Reshaping a minibinder for an Aeromonas surface protein

The starting design is a helical minibinder of 89 residues, set against an RT0821/Lpp0805 family surface protein from Aeromonas. All structures and binding effects here are computed predictions, not laboratory measurements.

Target: MMRTLIPLLALWLAACANQNQPPLYQEMNEADVRLANQTLQQALQERSKGETLTWSNVENRHFGSITPLRTFRQQSGLYCRDYREDLYIGTRHQTWQDTACRHHSGRWLPLRG

Starting design: GDEDEELLKDKIQDYIDYAAARGWPRVVESARVLLNDDDAAVAATLDFLVLIINAQDDDDAEIVDELAEKFSELAERYPERFRRLRRRR

In silico complex, binder last:
């Protein structure tokens, strides 16, 4: 009789719950966030789809990039862009996609991150 | 007027607090611009708040429900602008 069948099923469900690791951008300090936001503003304002813009924080050697993707209008009429972001902190790297939309002030406001 | 601006700024601050609890530092930084704008068009800011809720539909219905609850007073005040929250896809 195999006594491990029930524990294996329960471990599978628990493993799914434990896959929620914090995003790397939560390790950014205030200077990293400011540089990344400045880069986001410039990339979404000035770069075409696929044209990557990078930032680097010389104090801690963190760096990242913004690559604009599609541009679209929301039903509200706001212009939005998807983008791919890369972030490097120490030996760790994450890439993800998100969206920012242009407020009437001219600023691109990220919806997450 | 002044009552609408106070309500709007209260809800922008609620969004900032939500984003800080979520660990969204770029949202926190960028949304503070809306608090510090002295005469930002109220309508444009309301449109952006609705957009934030609708854009969350990809990942987590819980986030949508939490934000819709936080903005419920705005939705009562501005039903035309918040009408799309009820479509939900």
């Amino acid at each position: 009789m195999m006594r491990t069948l029930i524990p294996l099923l329960a471990l599978w469900l628990a493993a799914c719950a434990n896959q929620n690791q914090p995003p790397l951008y939560q390790e950014m300090n205030e200077a990293d966030v400011r540089l990344a936001n400045q880069t986001l503003q410039q990339a979404l304002q000035e770069r075409s789809k696929g044209e990557t813009l990078t930032w680097s924080n010389v104090e801690n050697r963190h760096f990242g990039s913004i690559t604009p993707l599609r541009t679209f209008r929301q039903q509200s009429g706001l212009y939005c862009r998807d983008y791919r972001e890369d972030l490097y902190i120490g030996t760790r790297h994450q890439t993800w996609q998100d969206t920012a939309c242009r407020h009437h002030s001219g600023r691109w406001l990220p919806l997450r991150g | 007027g002044d009552e609408d601006e106070e309500l709007l700024k209260d809800k922008i601050q609620d969004y900032i607090d939500y984003a800080a609890a979520r660990g969204w530092p770029r949202v926190v930084e960028s949304a503070r611009v809306l608090l510090n704008d002295d005469d930002a068009a109220v309508a444009a800011t309301l449109d952006f708040l609705v957009l934030i809720i609708n854009a969350q539909d990809d990942d987590d219905a819980e986030i949508v429900d939490e934000l819709a609850e936080k903005f419920s007073e705005l939705a009562e005040r501005y039903p035309e602008r918040f009408r799309r929250l009820r479509r939900r896809r």

The binder's second helix and the loop before it meet a helical patch of the target and its C-terminal tail. There, binder R26 forms a salt bridge with target E85, and the backbones of binder R26 and V27 hydrogen-bond to target G113. The third helix covers target L78, L109 and L111. Each trial alters the best design so far, called the working design, and is compared with it.

Problem: What do V27->D and D59->S do? Binder V27 touches target R112 and G113, while loop residue D59 has no lasting partner.

Solution: Predicted binding is greatly reduced, with no reliable placement of the binder. Aspartate may be too polar for position 27, though the replacements cannot be separated.

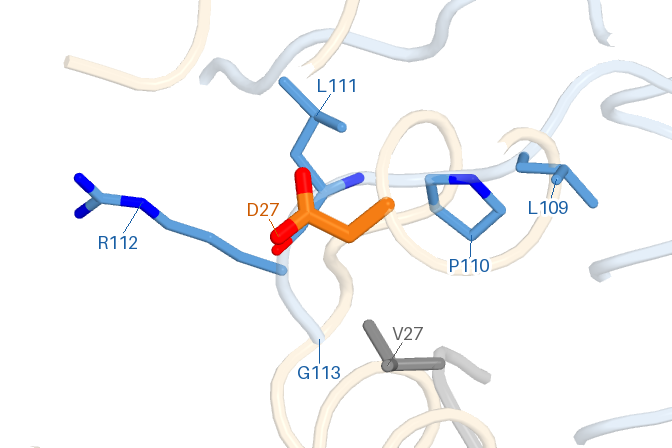
V27->D overlaid on the earlier pose near target L109 to G113, with the old side chain gray, the new orange and the target blue. Only one of the repeated predictions is pictured each time, with dashes for its possible hydrogen bonds; a bond that most other predictions lack is treated as absent in the text.

Problem: How do W24->I and R26->Q fare? Binder loop residue W24 rests on target Y25, R112 and G113, and R26 pairs with target E85.

Solution: The variant scores far below the working design and finds no convincing fit. Losing both an aromatic ring and a positive charge probably contributes.

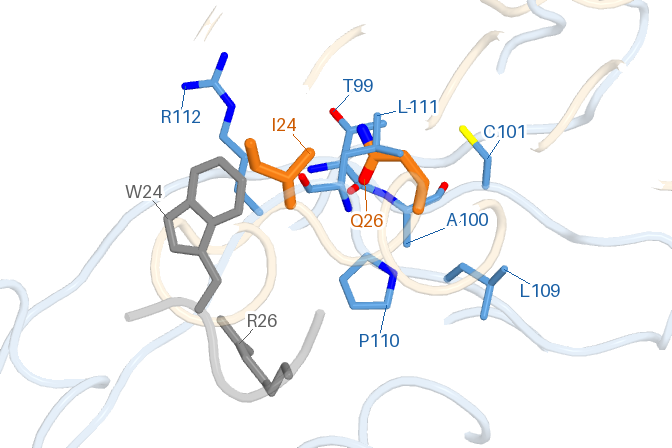
W24->I and R26->Q overlaid near target L109 to R112.

Problem: What about P25->N and V33->W in the second helix? Binder P25 touches target Y25 and V33, and the binder's own V33 meets target R107.

Solution: The predicted effect is strongly negative, and the pose is uncertain. Proline may shape the start of the helix, or tryptophan may be too bulky.

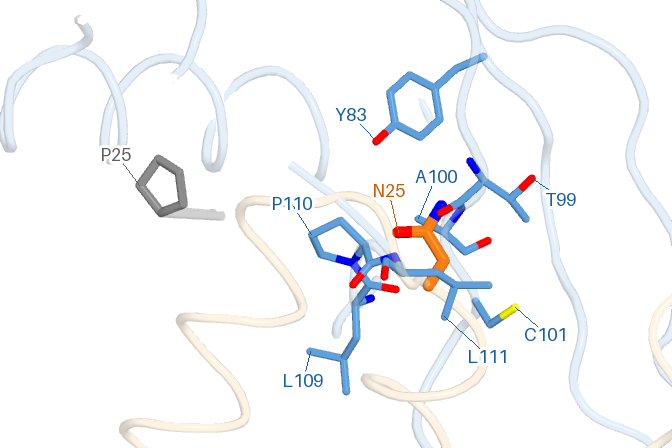
P25->N overlaid near target Y83, C101 and P110.

Problem: What happens with W24->L and R26->S, where the binder meets target Y25 and E85, respectively?

Solution: Predicted binding is sharply reduced, leaving no dependable pose. Leucine may cover too little, and serine cannot form a salt bridge.

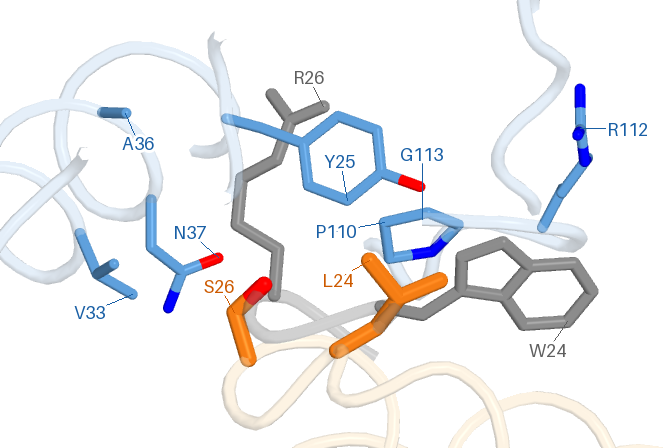
W24->L and R26->S with target Y25, N37 and R112.

Problem: How does R26->N combine with V33->A? Binder R26 reaches target N37 and E85, and binder V33 lies against target R107.

Solution: This pair scores far below the working design. Its contacts cannot be trusted, but both smaller side chains plausibly fall short of their partners.

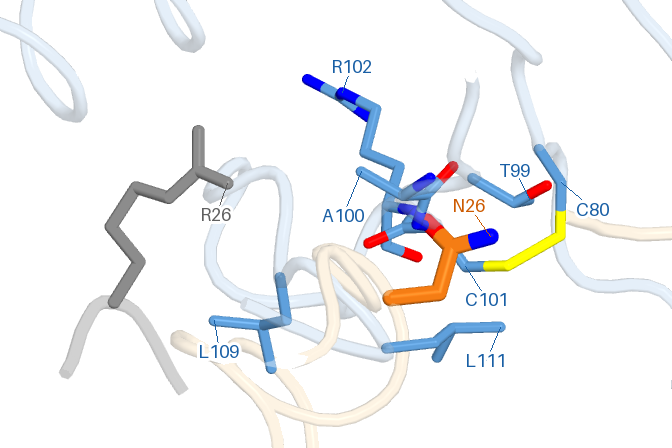
R26->N overlaid near target C101, L109 and L111.

Problem: What follows from R26->Q with A55->E? Binder R26 pairs with target E85, and A55, in the third helix, touches target L111.

Solution: The pair is predicted to diminish binding severely, and no clear pose emerges. Removing the salt bridge and placing a charge beside leucine could both hurt.

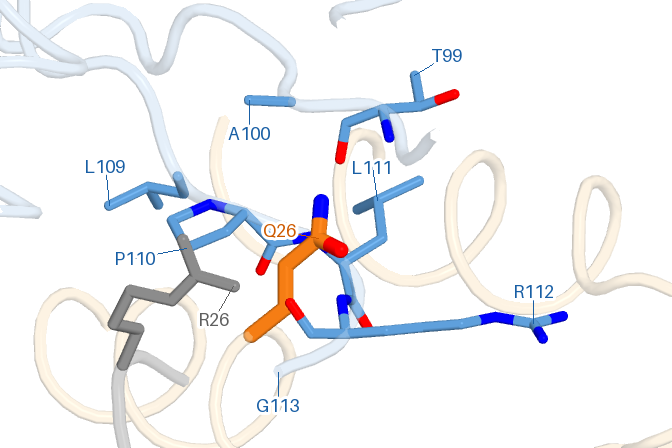
R26->Q overlaid near target L109 to G113.

Problem: And R22->K with R26->Q? Binder R22, in the first helix, hydrogen-bonds through its backbone to target Q26, while binder R26 supplies the salt bridge.

Solution: The predicted effect is strongly negative, with the pose unresolved. Lysine keeps the charge at 22, so suspicion falls on position 26, without proof.

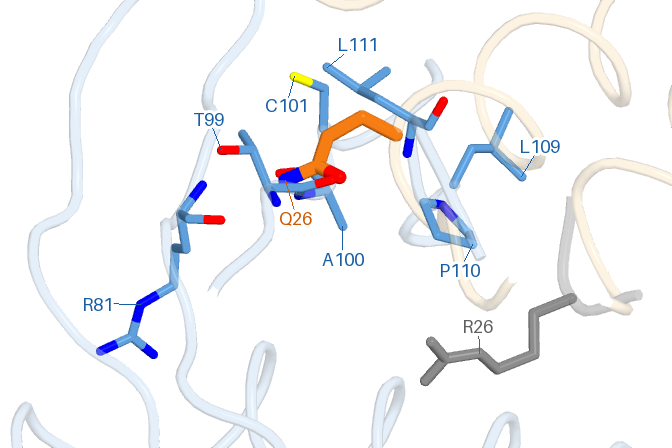
R26->Q overlaid near target R81, C101 and P110.

Problem: What comes of V27->E and F48->W? Binder V27 leans on target R112, and F48, in the third helix, covers target L78, L109 and L111.

Solution: Predicted binding is greatly reduced, and the binder has no settled position. A buried charge or an oversized ring could be responsible.

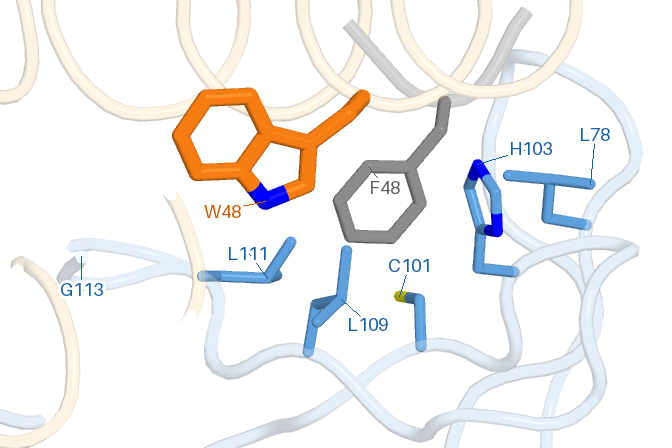
F48->W with target L78, H103, L109 and L111.

Problem: What about W24->E and V33->Y? Binder W24 rests on target Y25 and the tail, and binder V33 on target R107.

Solution: The pair is predicted to diminish binding greatly, without a credible pose. Glutamate probably cannot reproduce tryptophan's packing, and tyrosine may crowd position 33.

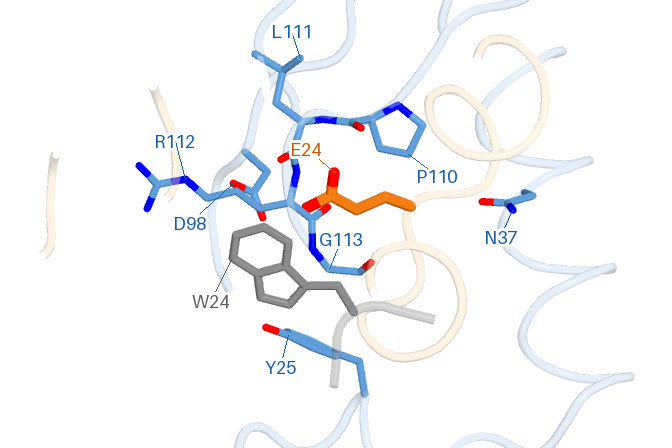
W24->E overlaid near target Y25, R112 and G113.

Problem: How do D47->S and F48->L fare? Binder D47 only grazes target L78, while F48 sits on the target's leucine patch.

Solution: The variant scores below the working design. The binder shifts, neither new residue holds a contact, and binder L51 leaves target Q74 and C101. That lost packing may explain the drop.

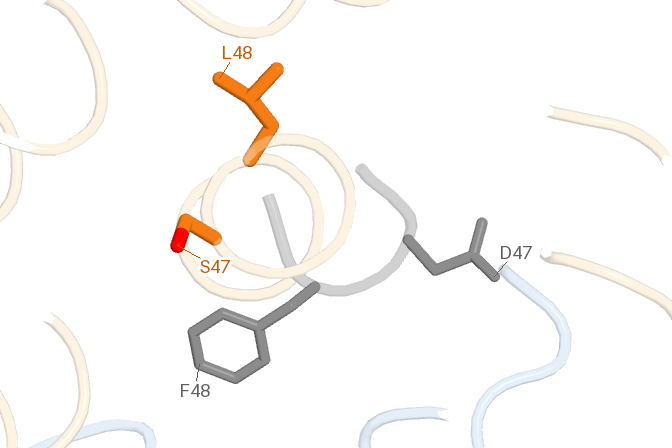
D47->S and F48->L, with the old binder overlaid on the new pose.

Problem: What do R26->T and L34->M do in the second helix? Binder R26 pairs with target E85, and L34 touches target H103 and L109.

Solution: Predicted binding is reduced. Binder T26 merely brushes target N37 and P110, and M34 keeps only target L109. The missing salt bridge likely contributes.

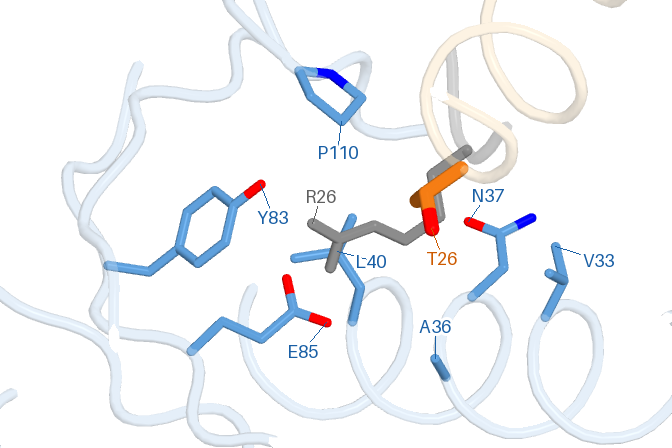
R26->T with target N37, E85 and P110.

Problem: What happens with R22->W and R83->K? Binder R22 bonds through its backbone to target Q26, and R83, in the fifth helix, has no lasting target partner.

Solution: Predicted binding is improved, and both replacements enter the working design. W22 keeps the backbone bond, K83 stays out of contact, and binder V33 loses target R107. These contacts do not explain the gain.

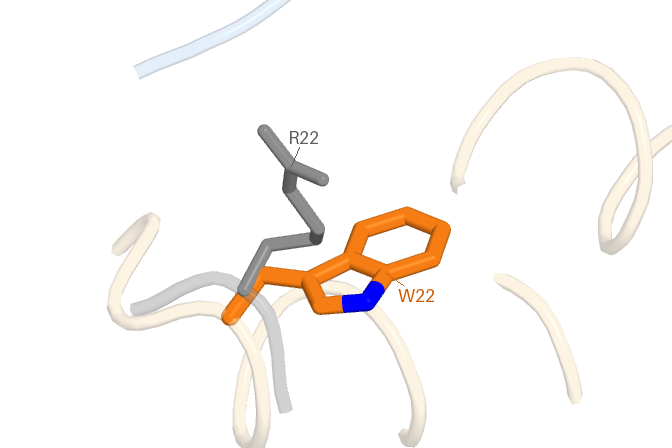
R22->W, with no target residue near enough to draw.

Problem: What follows from E29->S and S30->T in the second helix? Binder E29 lies against target V33 and N37, while S30 skims target N37, L109 and P110.

Solution: The predicted effect is strongly negative. S29 hydrogen-bonds to target N37 and T30 meets target P110, but the binder moves, separating its P25 from target V33 and its R26 from target N37. The displacement seems to outweigh the new contacts.

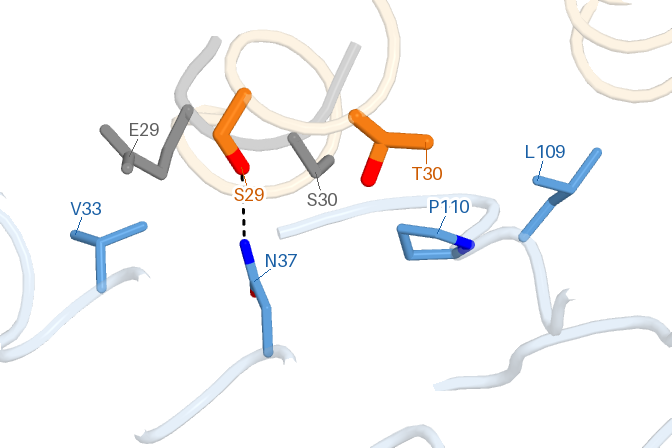
E29->S and S30->T near target N37 and P110, with the old binder overlaid on the new pose.

Problem: How does W24->S combine with L51->Y? Binder W24 now touches target R112 and G113, and L51, in the third helix, meets target Q74, C101 and L111.

Solution: The variant scores far below the working design and cannot be placed reliably. Losing tryptophan's broad surface is one plausible cause.

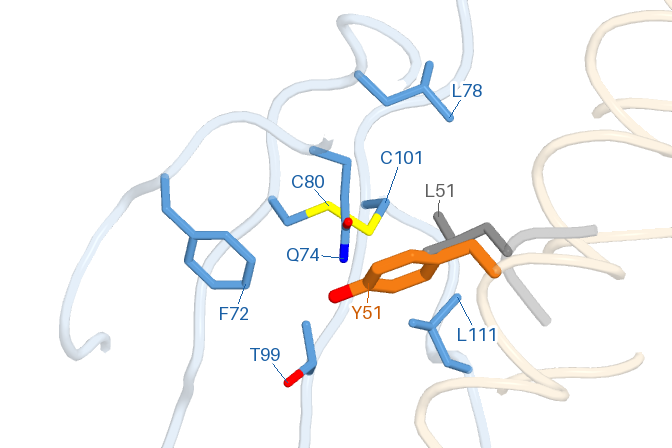
L51->Y overlaid near target Q74, C101 and L111.

Problem: What about A44->S and F48->L in the third helix? Binder A44 grazes target H104, and F48 covers target L78, C101, R102, H103 and L109.

Solution: The pair is predicted to boost binding and is carried forward. S44 holds no contact, and L48 keeps target L78 and H103. Binder S30 gains a hydrogen bond to the target's P110 backbone, while binder D37 and I52 settle against target H104 and L111, respectively. That repacking may explain the gain. Since F48->L scores lower alongside D47->S, its value apparently depends on context.

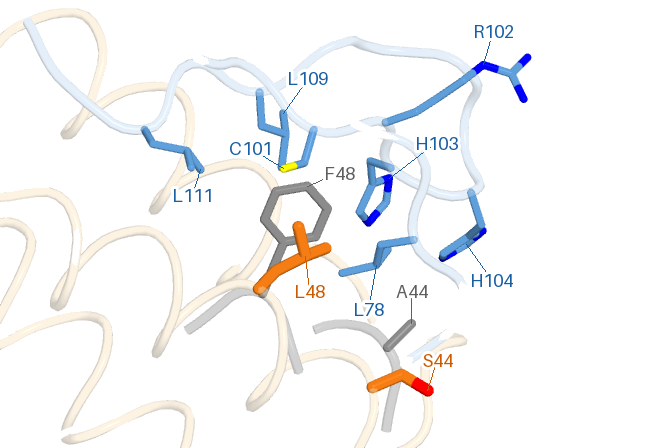
A44->S and F48->L with target L78, H103 and H104.

Problem: What do D47->N and L51->Y do? Binder D47 brushes target S76 and L78, and L51 touches target Q74 and L111.

Solution: Predicted binding is reduced. N47 meets target S76, and Y51 adds target L78, T99 and C101, but binder R26 and S30 lose their hydrogen bonds to target N37 and P110. The larger side chain at 51 may unsettle the second helix.

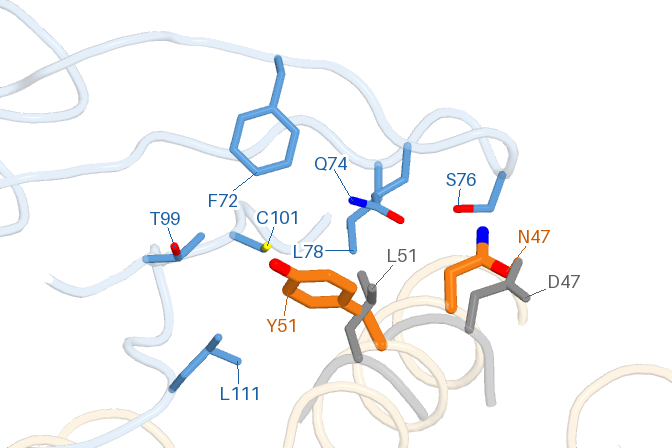
D47->N and L51->Y with target Q74, S76 and L111.

Problem: How do P25->S and D37->E fare? Binder P25 now only skims target G113, while loop residue D37 nestles against and hydrogen-bonds to target H103 and H104.

Solution: The predicted effect is negative. S25 touches target V33, E37 bonds only to target H103, and the binder shifts, parting its R26 from target G113. Glutamate may be too long to engage both histidines.

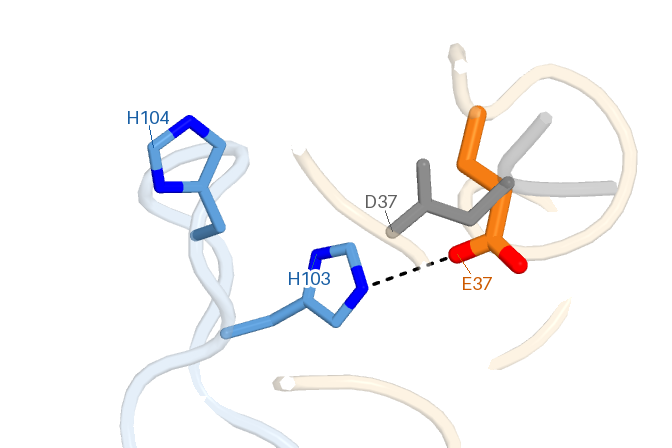
D37->E with target H103 and H104.

Problem: What comes of V27->L and D37->S? Binder V27 contacts target R112 and G113, and D37 holds target H103 and H104.

Solution: Predicted binding is greatly reduced, with no trustworthy pose. Leucine may crowd the tail, and serine may be too short to span the histidines.

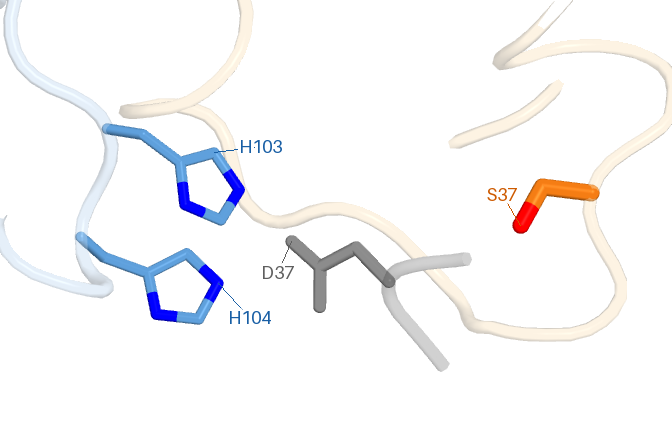
D37->S overlaid near target H103 and H104.

The best design overall carries R22->W, A44->S, F48->L and R83->K. It scores far above the start, with a confidently predicted interface.

Final design: GDEDEELLKDKIQDYIDYAAAWGWPRVVESARVLLNDDDAAVASTLDLLVLIINAQDDDDAEIVDELAEKFSELAERYPERFKRLRRRR

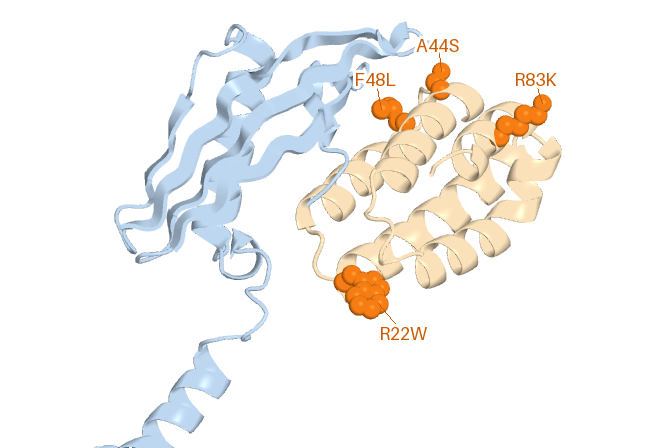
The final complex, with the target pale blue, the binder pale orange and the replaced side chains as orange spheres.

Against this target, the predictions favor a binder that holds the C-terminal tail with tryptophan at 24, valine at 27 and backbone hydrogen bonds, while arginine at 26 reaches target E85. They favor serine at 30 for the target's P110 backbone and aspartate at 37 for target H103 and H104. Modest hydrophobic side chains at binder positions 33, 34, 48, 51, 52 and 55 cover target L78, L109 and L111.

The predictions disfavor losing binder W24 or R26, placing acids at 27 or 55, and adding bulkier rings at 33, 48 or 51. Because every replacement comes paired with another, each of these preferences remains an inference.